Interviewer: What is the target?

Designer: A DUF2513 domain-containing protein from Cyclobacterium, possibly just one domain of it. The site combines a helix, neighboring strands and a long loop, with both aromatic and lysine side chains on offer.

Interviewer: The target sequence is: MKRDLELIKKILLRMEEDTDPFKPKNTVFVENVEKHEFYYHLKLLWQGELIEAKVLNNNSGEYYYPTALTWEGHEFLGALKNDTAWAKLKKNVISKGTDVPFSVLKELLFSWIKVELM

The starting design, a 71-residue minibinder, is: MTSDEVVSEFLSNARSYVKSLMDEGMSKAEIFERAVKDARRLHPELDEVDIGAVAQHNAFEYAEIKKERAQ

A model of the two together, with the target as the first chain:
Amino acid sequence: MKRDLELIKKILLRMEEDTDPFKPKNTVFVENVEKHEFYYHLKLLWQGELIEAKVLNNNSGEYYYPTALTWEGHEFLGALKNDTAWAKLKKNVISKGTDVPFSVLKELLFSWIKVELM
Amino acid sequence: MTSDEVVSEFLSNARSYVKSLMDEGMSKAEIFERAVKDARRLHPELDEVDIGAVAQHNAFEYAEIKKERAQ
Repeated sequence: MKRDLELIKKILLRMEEDTDPFKPKNTVFVENVEKHEFYYHLKLLWQGELIEAKVLNNNSGEYYYPTALTWEGHEFLGALKNDTAWAKLKKNVISKGTDVPFSVLKELLFSWIKVELM
Repeated sequence: MTSDEVVSEFLSNARSYVKSLMDEGMSKAEIFERAVKDARRLHPELDEVDIGAVAQHNAFEYAEIKKERAQ
């Protein structure tokens, strides 16, 4: 499966919205996404240390149930909310078909935000 | 049974469970609350992360069944 940066952004936004201490965690839900594609992206976020999650492996597949955004996850989401930096990331990475490490994506995003703040 | 095995059993049964509650006319919110209540009652050893996992999976099954029924 390919990385879908739009889906990643949606997932992180939903996790930020989940602040009610009296409801069960793991109610992250994104419409119009196939179940296996959704859990694949949770795996990517967990491997990238942007989220904490419960991990379950069984005969039906590998599942990730998010429990919290990490410190890095909050910072990355904050950067994704900058529409100009986000558009530059999509244009310069996605349109070129370049498969870059997640750490490089983070550095690019933050560098473009720094330029805008200057 | 370990808690992971219990959660896995809930996942295996989630589709038929959710479908039957939808057939009873329950809303998404009602099904979510019922799933939490049932999981806690049947398996009091599950922690809140496990309960959340059951609830999240049921929410996905609800959305998929609803999408199929609208076609």

How do they meet?

Designer: Mostly through the binder's third helix, with help from the other two. All structures and outcomes here are computed, not measured, with each effect coming from a comparison of predicted complexes. Each mutant is judged against the incumbent, the best design so far.

Interviewer: Does E61Y make a better or a worse binder?

Designer: Neither; it is predicted to stay comparable, so the starting design remains. Binder E61 forms a salt bridge with target K35, which tyrosine only grazes. Binder H57 meanwhile gains packing and a hydrogen bond with target Y39, which may offset the loss.

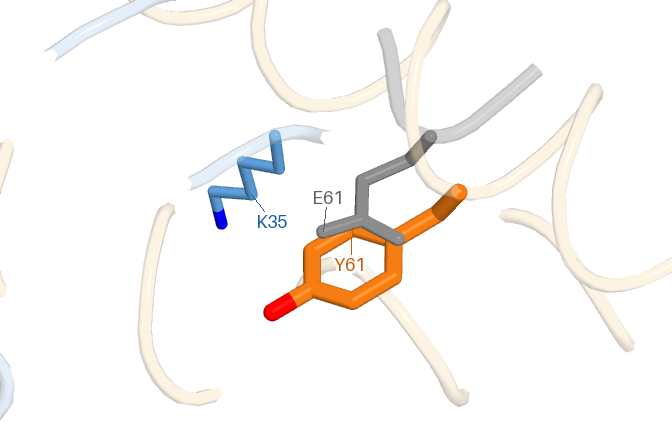
E61Y beside target K35, with the old side chain in gray, the new one in orange and the target in blue. Only one of the repeated predictions is pictured each time, with dashes for its possible hydrogen bonds; the text counts only contacts that most of the models share.

Interviewer: What is the expected affinity change for Q56H?

Designer: None to speak of, and glutamine stays. In the third helix, binder Q56 rests on target Y65. Histidine keeps that contact, reaches target F38 and Y39, and hydrogen-bonds to Y39, while binder A63 leaves target F29. Touching more residues does not necessarily improve a design.

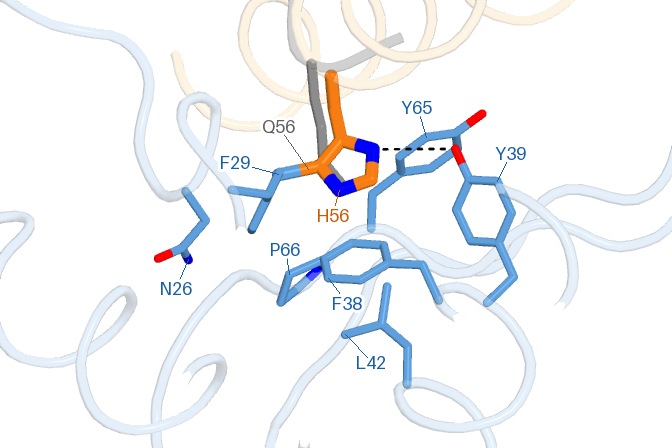
Q56H with target F38, Y39 and Y65.

Interviewer: Does A59L cost us any binding?

Designer: No, it gains predicted binding and becomes the incumbent. Binder A59, on the third helix, hardly reaches F29 in the target's loop, whereas leucine packs against it. The longer nonpolar side chain probably covers a ring that alanine leaves exposed.

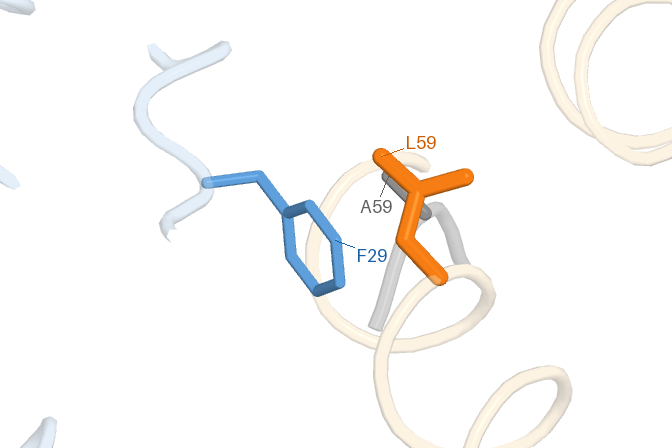
A59L beside target F29.

Interviewer: Should V49A bind worse than the incumbent?

Designer: Yes, it is predicted to be worse, so valine stays. Early in the third helix, binder V49 sits against K54 and T67 on the target's strands. Alanine scarcely touches either, suggesting that valine's two methyl groups fill useful space. The hydrogen bond from binder S8 to target N58 also disappears.

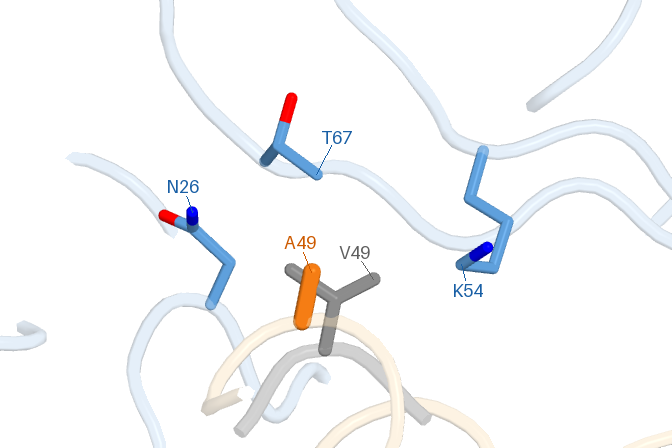
V49A with target K54 and T67.

Interviewer: What does K28L do to affinity?

Designer: It leaves predicted affinity alone, so lysine remains. Binder K28, in the second helix, trades a salt bridge with target E31 for leucine packing on target F29. The polar and nonpolar contacts appear to be worth about the same.

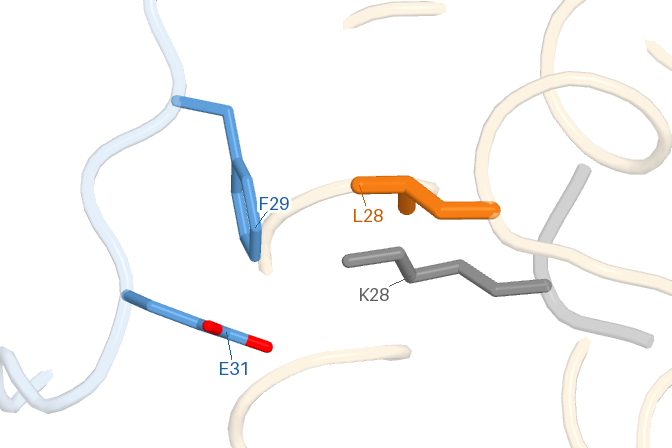
K28L with target F29 and E31.

Interviewer: Verdict on L59D?

Designer: Detrimental in the prediction, and leucine stays. Binder L59 covers target F29, but aspartate finds no lasting contact, and binder K28 loses its salt bridge with target E31. Together with the alanine comparison, this suggests the position benefits from nonpolar reach.

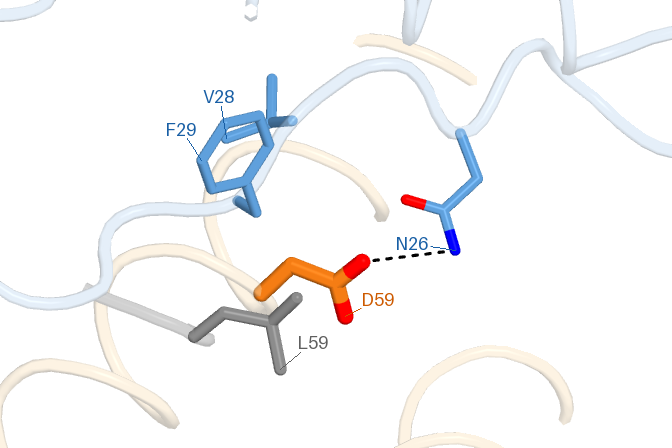
L59D near target V28 and F29.

Interviewer: Is the binder better or worse with E48G?

Designer: Far worse, as modelled, and the mutation is dropped. Binder E48 only brushes target P24 and K25, yet the mutant cannot be placed on the target with confidence. Those faint contacts don't explain the loss. Glycine's flexibility may unsettle the beginning of the third helix.

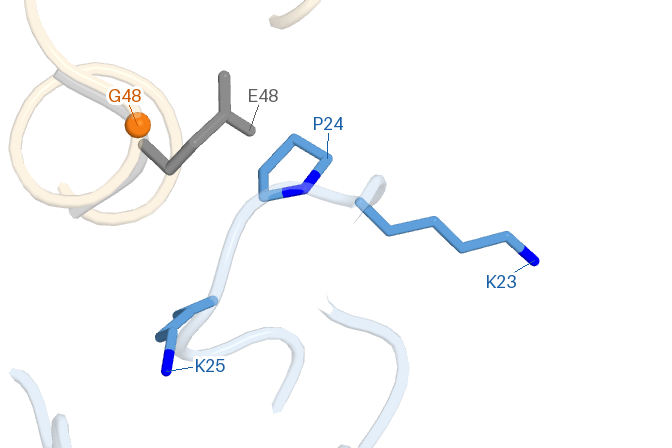
E48G near target K23, P24 and K25.

Interviewer: How is affinity expected to change with D50G?

Designer: It should decrease, so aspartate is retained. Binder D50 forms a salt bridge with target K54, and with glycine the binder's placement becomes uncertain. Either the missing charge or a looser helix could be responsible; this mutant cannot separate them.

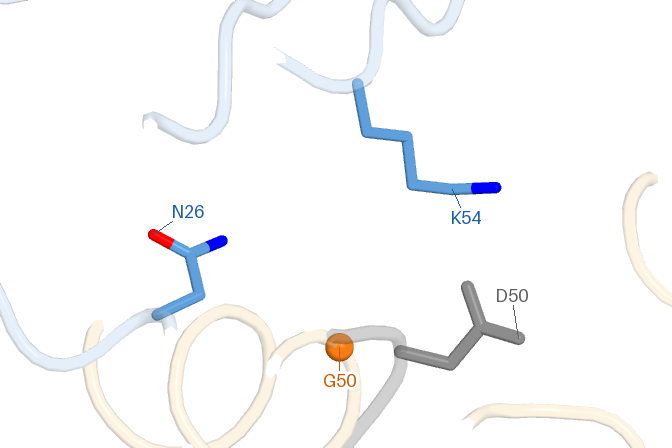
D50G laid onto the earlier design's pose, with target N26 and K54.

Interviewer: Is there a binding cost to A53V?

Designer: Yes, predicted binding falls, and the incumbent stands. Binder A53, in the third helix, packs on target Y65. Valine does too, but reaches nothing new, and binder S8 loses its hydrogen bond to target N58. Branching so close to the backbone may fit poorly here, and it generally suits helices less well than alanine does.

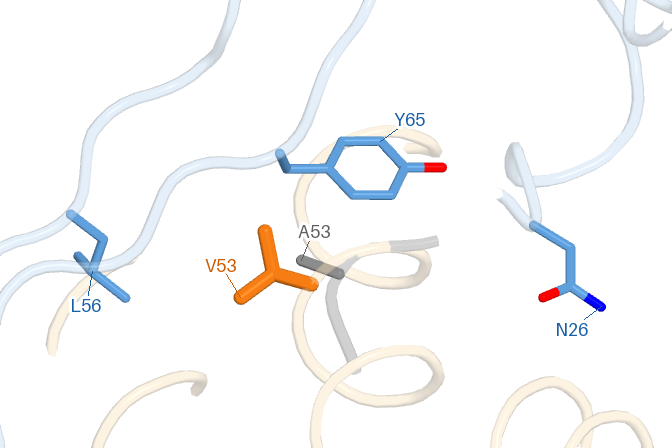
A53V with target L56 and Y65.

Interviewer: Should we expect A53M to bind worse than the incumbent?

Designer: No, it should bind far better, and it joins A59L in the new incumbent. Where alanine meets only target Y65, methionine lies across target K54, L56, Y63, Y64 and Y65. Binder V49 also picks up target Y65. A long, flexible, unbranched side chain can apparently spread over this largely nonpolar strand surface in a way valine cannot.

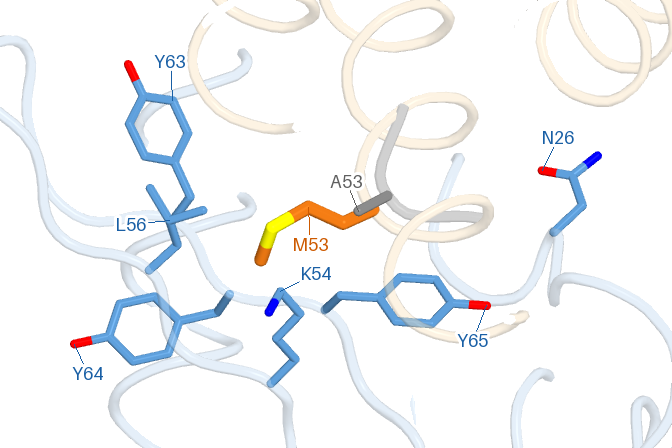
A53M with target K54, L56, Y63, Y64 and Y65.

Interviewer: What is the effect of F60L on affinity?

Designer: It raises predicted affinity and is carried forward. Binder F60, in the third helix, contacts target V28, F29, K35, F38 and Y39; leucine keeps all but F29. Binder Q56 gains a hydrogen bond to target T27 and packing on F38. Binder K28 gives up target E31 and F29 but hydrogen-bonds to the backbone of target V28. The smaller side chain may let its neighbors settle better, though the contacts alone don't establish that.

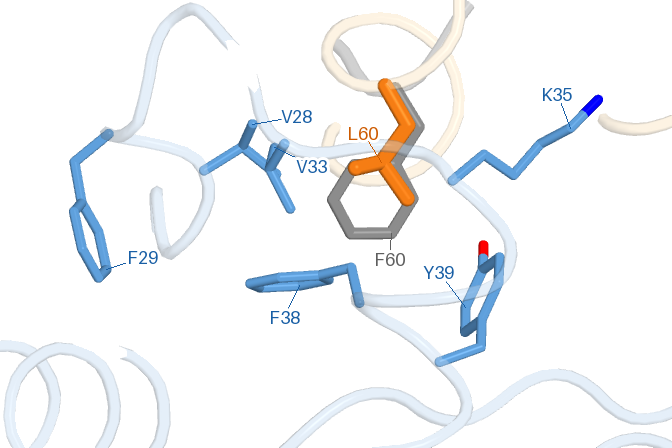
F60L with target V28, F29, K35, F38 and Y39.

Interviewer: Your verdict on E64D?

Designer: Computed as neutral, so glutamate stays. Further along the third helix, binder E64 packs on target K35 and hydrogen-bonds to its backbone, but lies near the like-charged target E34. Aspartate keeps the hydrogen bond while shedding both the packing and that close approach, and binder K67 pairs with target E34. The changes seem to cancel.

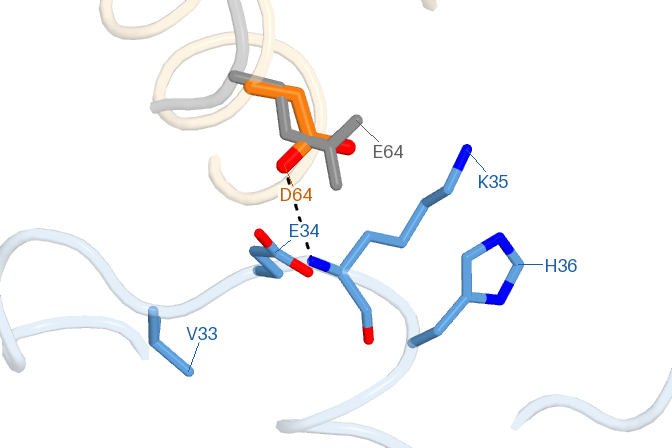
E64D with target E34 and K35.

Interviewer: Does Q56P give a better or a worse binder?

Designer: A worse one, by prediction, and it is set aside. In this incumbent, binder Q56 hydrogen-bonds to target T27 and the backbone of Y64, and packs on target F38 and Y65. Proline merely skims target K25 and Y65. Since histidine was tolerated earlier, the likely problems are proline's short reach, its lack of a hydrogen-bond donor and its tendency to kink a helix.

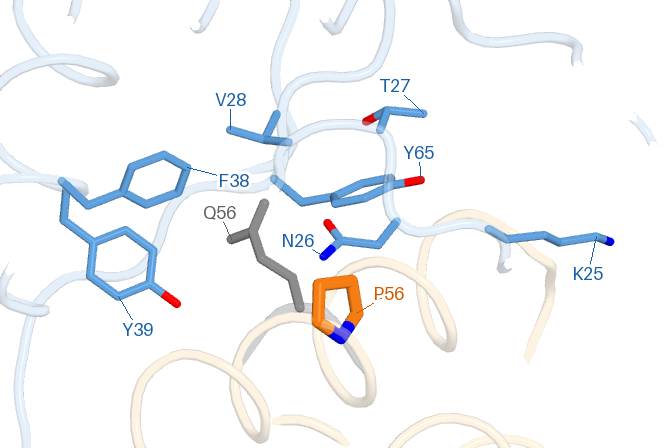
Q56P with target K25, T27, F38 and Y65.

Interviewer: What affinity change is expected from H57W?

Designer: A decrease, so histidine is kept. Binder H57, on the third helix, packs against target Y39 and Y63 and hydrogen-bonds to Y39. Tryptophan retains the packing and adds target K35, but loses the hydrogen bond. A compact polar ring seems to suit these tyrosines better than extra bulk.

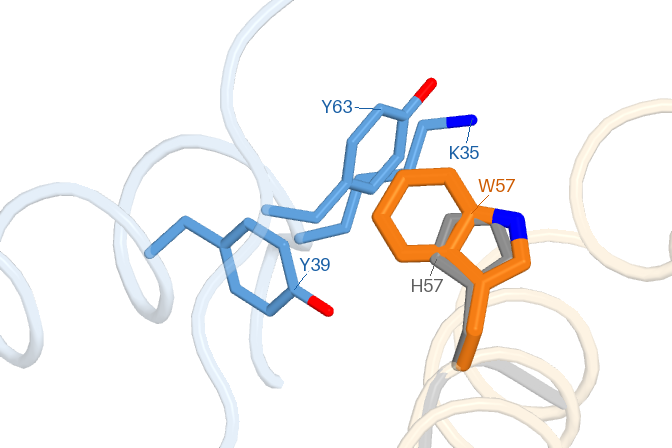
H57W with target K35, Y39 and Y63.

Interviewer: Do we lose any binding with S12D?

Designer: No, predicted binding holds, and the incumbent is unchanged. Binder S12, in the first helix, has no consistent partner, while aspartate hydrogen-bonds to target N58 and S60. Such bonds may do little more than replace bonds to water. Binder H57 also shifts its packing from target Y39 to K35.

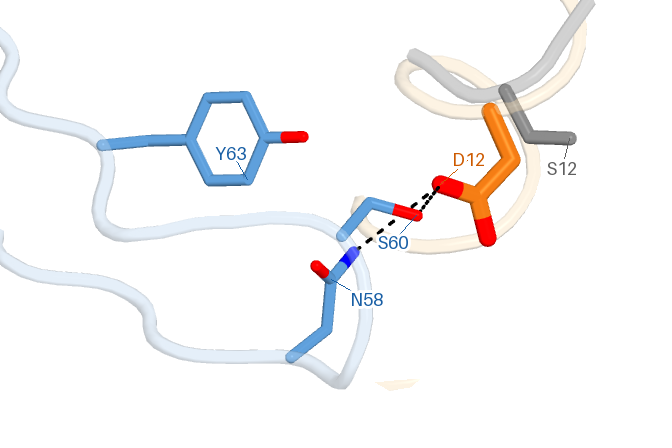
S12D with target N58, S60 and Y63.

Interviewer: Should M53E bind worse than the incumbent?

Designer: Yes, far worse in the prediction, so methionine stays. Binder M53 spans the target's strands from K54 and L56 to Y65, but with glutamate no reliable bound arrangement emerges. Although similar in length, glutamate would probably bury a charge against leucine and tyrosine rings, a cost that nearby target K54 apparently cannot repay.

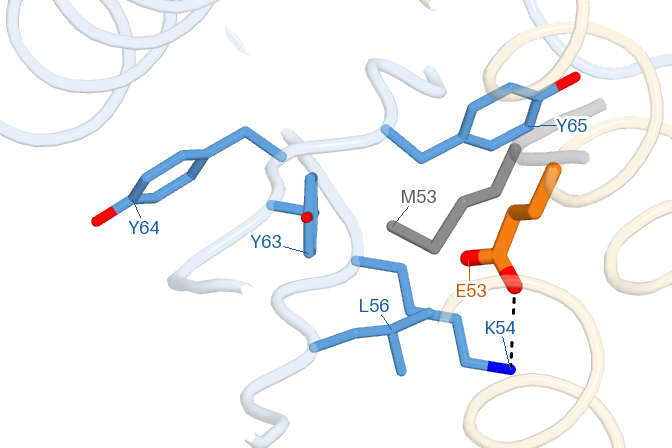
M53E with target K54, L56, Y63, Y64 and Y65.

Interviewer: How does S3D affect affinity?

Designer: Predicted affinity is essentially unchanged, and serine remains. At the start of the binder's first helix, neither side chain holds a contact with the target. Binder K28 and F32 each lose a contact with the target's loop, without evident cost.

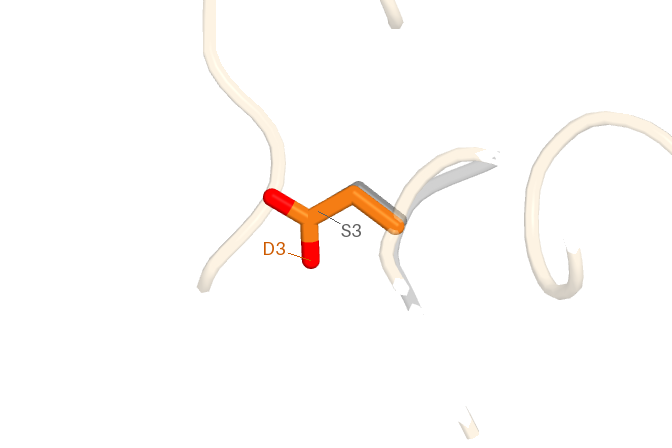
S3D, with no target residue close enough to be drawn.

Interviewer: And the verdict on F32H?

Designer: Neutral as modelled, so phenylalanine stays. Binder F32, in the second helix, lies on target P24, K25 and N26, whereas histidine only brushes target T27. Elsewhere, binder K28 regains target E31 and binder L59 returns to target F29, which may compensate.

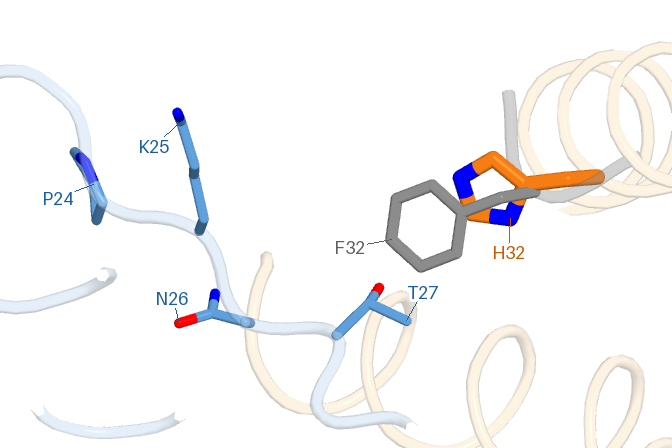
F32H with target P24, K25, N26 and T27.

Interviewer: Which design comes out best overall?

Designer: A53M/A59L/F60L, which has a confidently modelled interface and is predicted to bind far better than the start.

Its sequence is: MTSDEVVSEFLSNARSYVKSLMDEGMSKAEIFERAVKDARRLHPELDEVDIGMVAQHNLLEYAEIKKERAQ

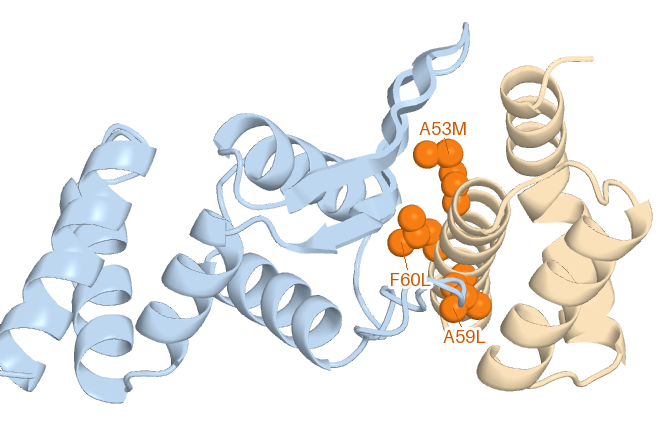
The final complex, with the target in pale blue, the binder in pale orange and the side chains at A53M, A59L and F60L as orange spheres.

Interviewer: What does this target want from a binder?

Designer: The predictions favor well-fitted nonpolar side chains along the third helix. Above all, binder position 53 wants a long, flexible, uncharged residue such as methionine over the target's strands, with valine at 49 against target K54 and T67. Leucine at 59 suits the target's loop, resting on V28 in the final design, and leucine at 60 is preferred to phenylalanine beside target F38 and Y39.

Around that core, they favor keeping binder D50 paired with target K54, H57 hydrogen-bonded to target Y39, and glutamine at 56, where histidine was also tolerated. The substitutions tried at binder positions 3, 12, 28, 32, 61 and 64 make little difference. The predictions argue against acidic residues at 53 or 59, valine at 53, alanine at 49, tryptophan at 57, and the helix-disrupting choices of glycine at 48 or 50 and proline at 56.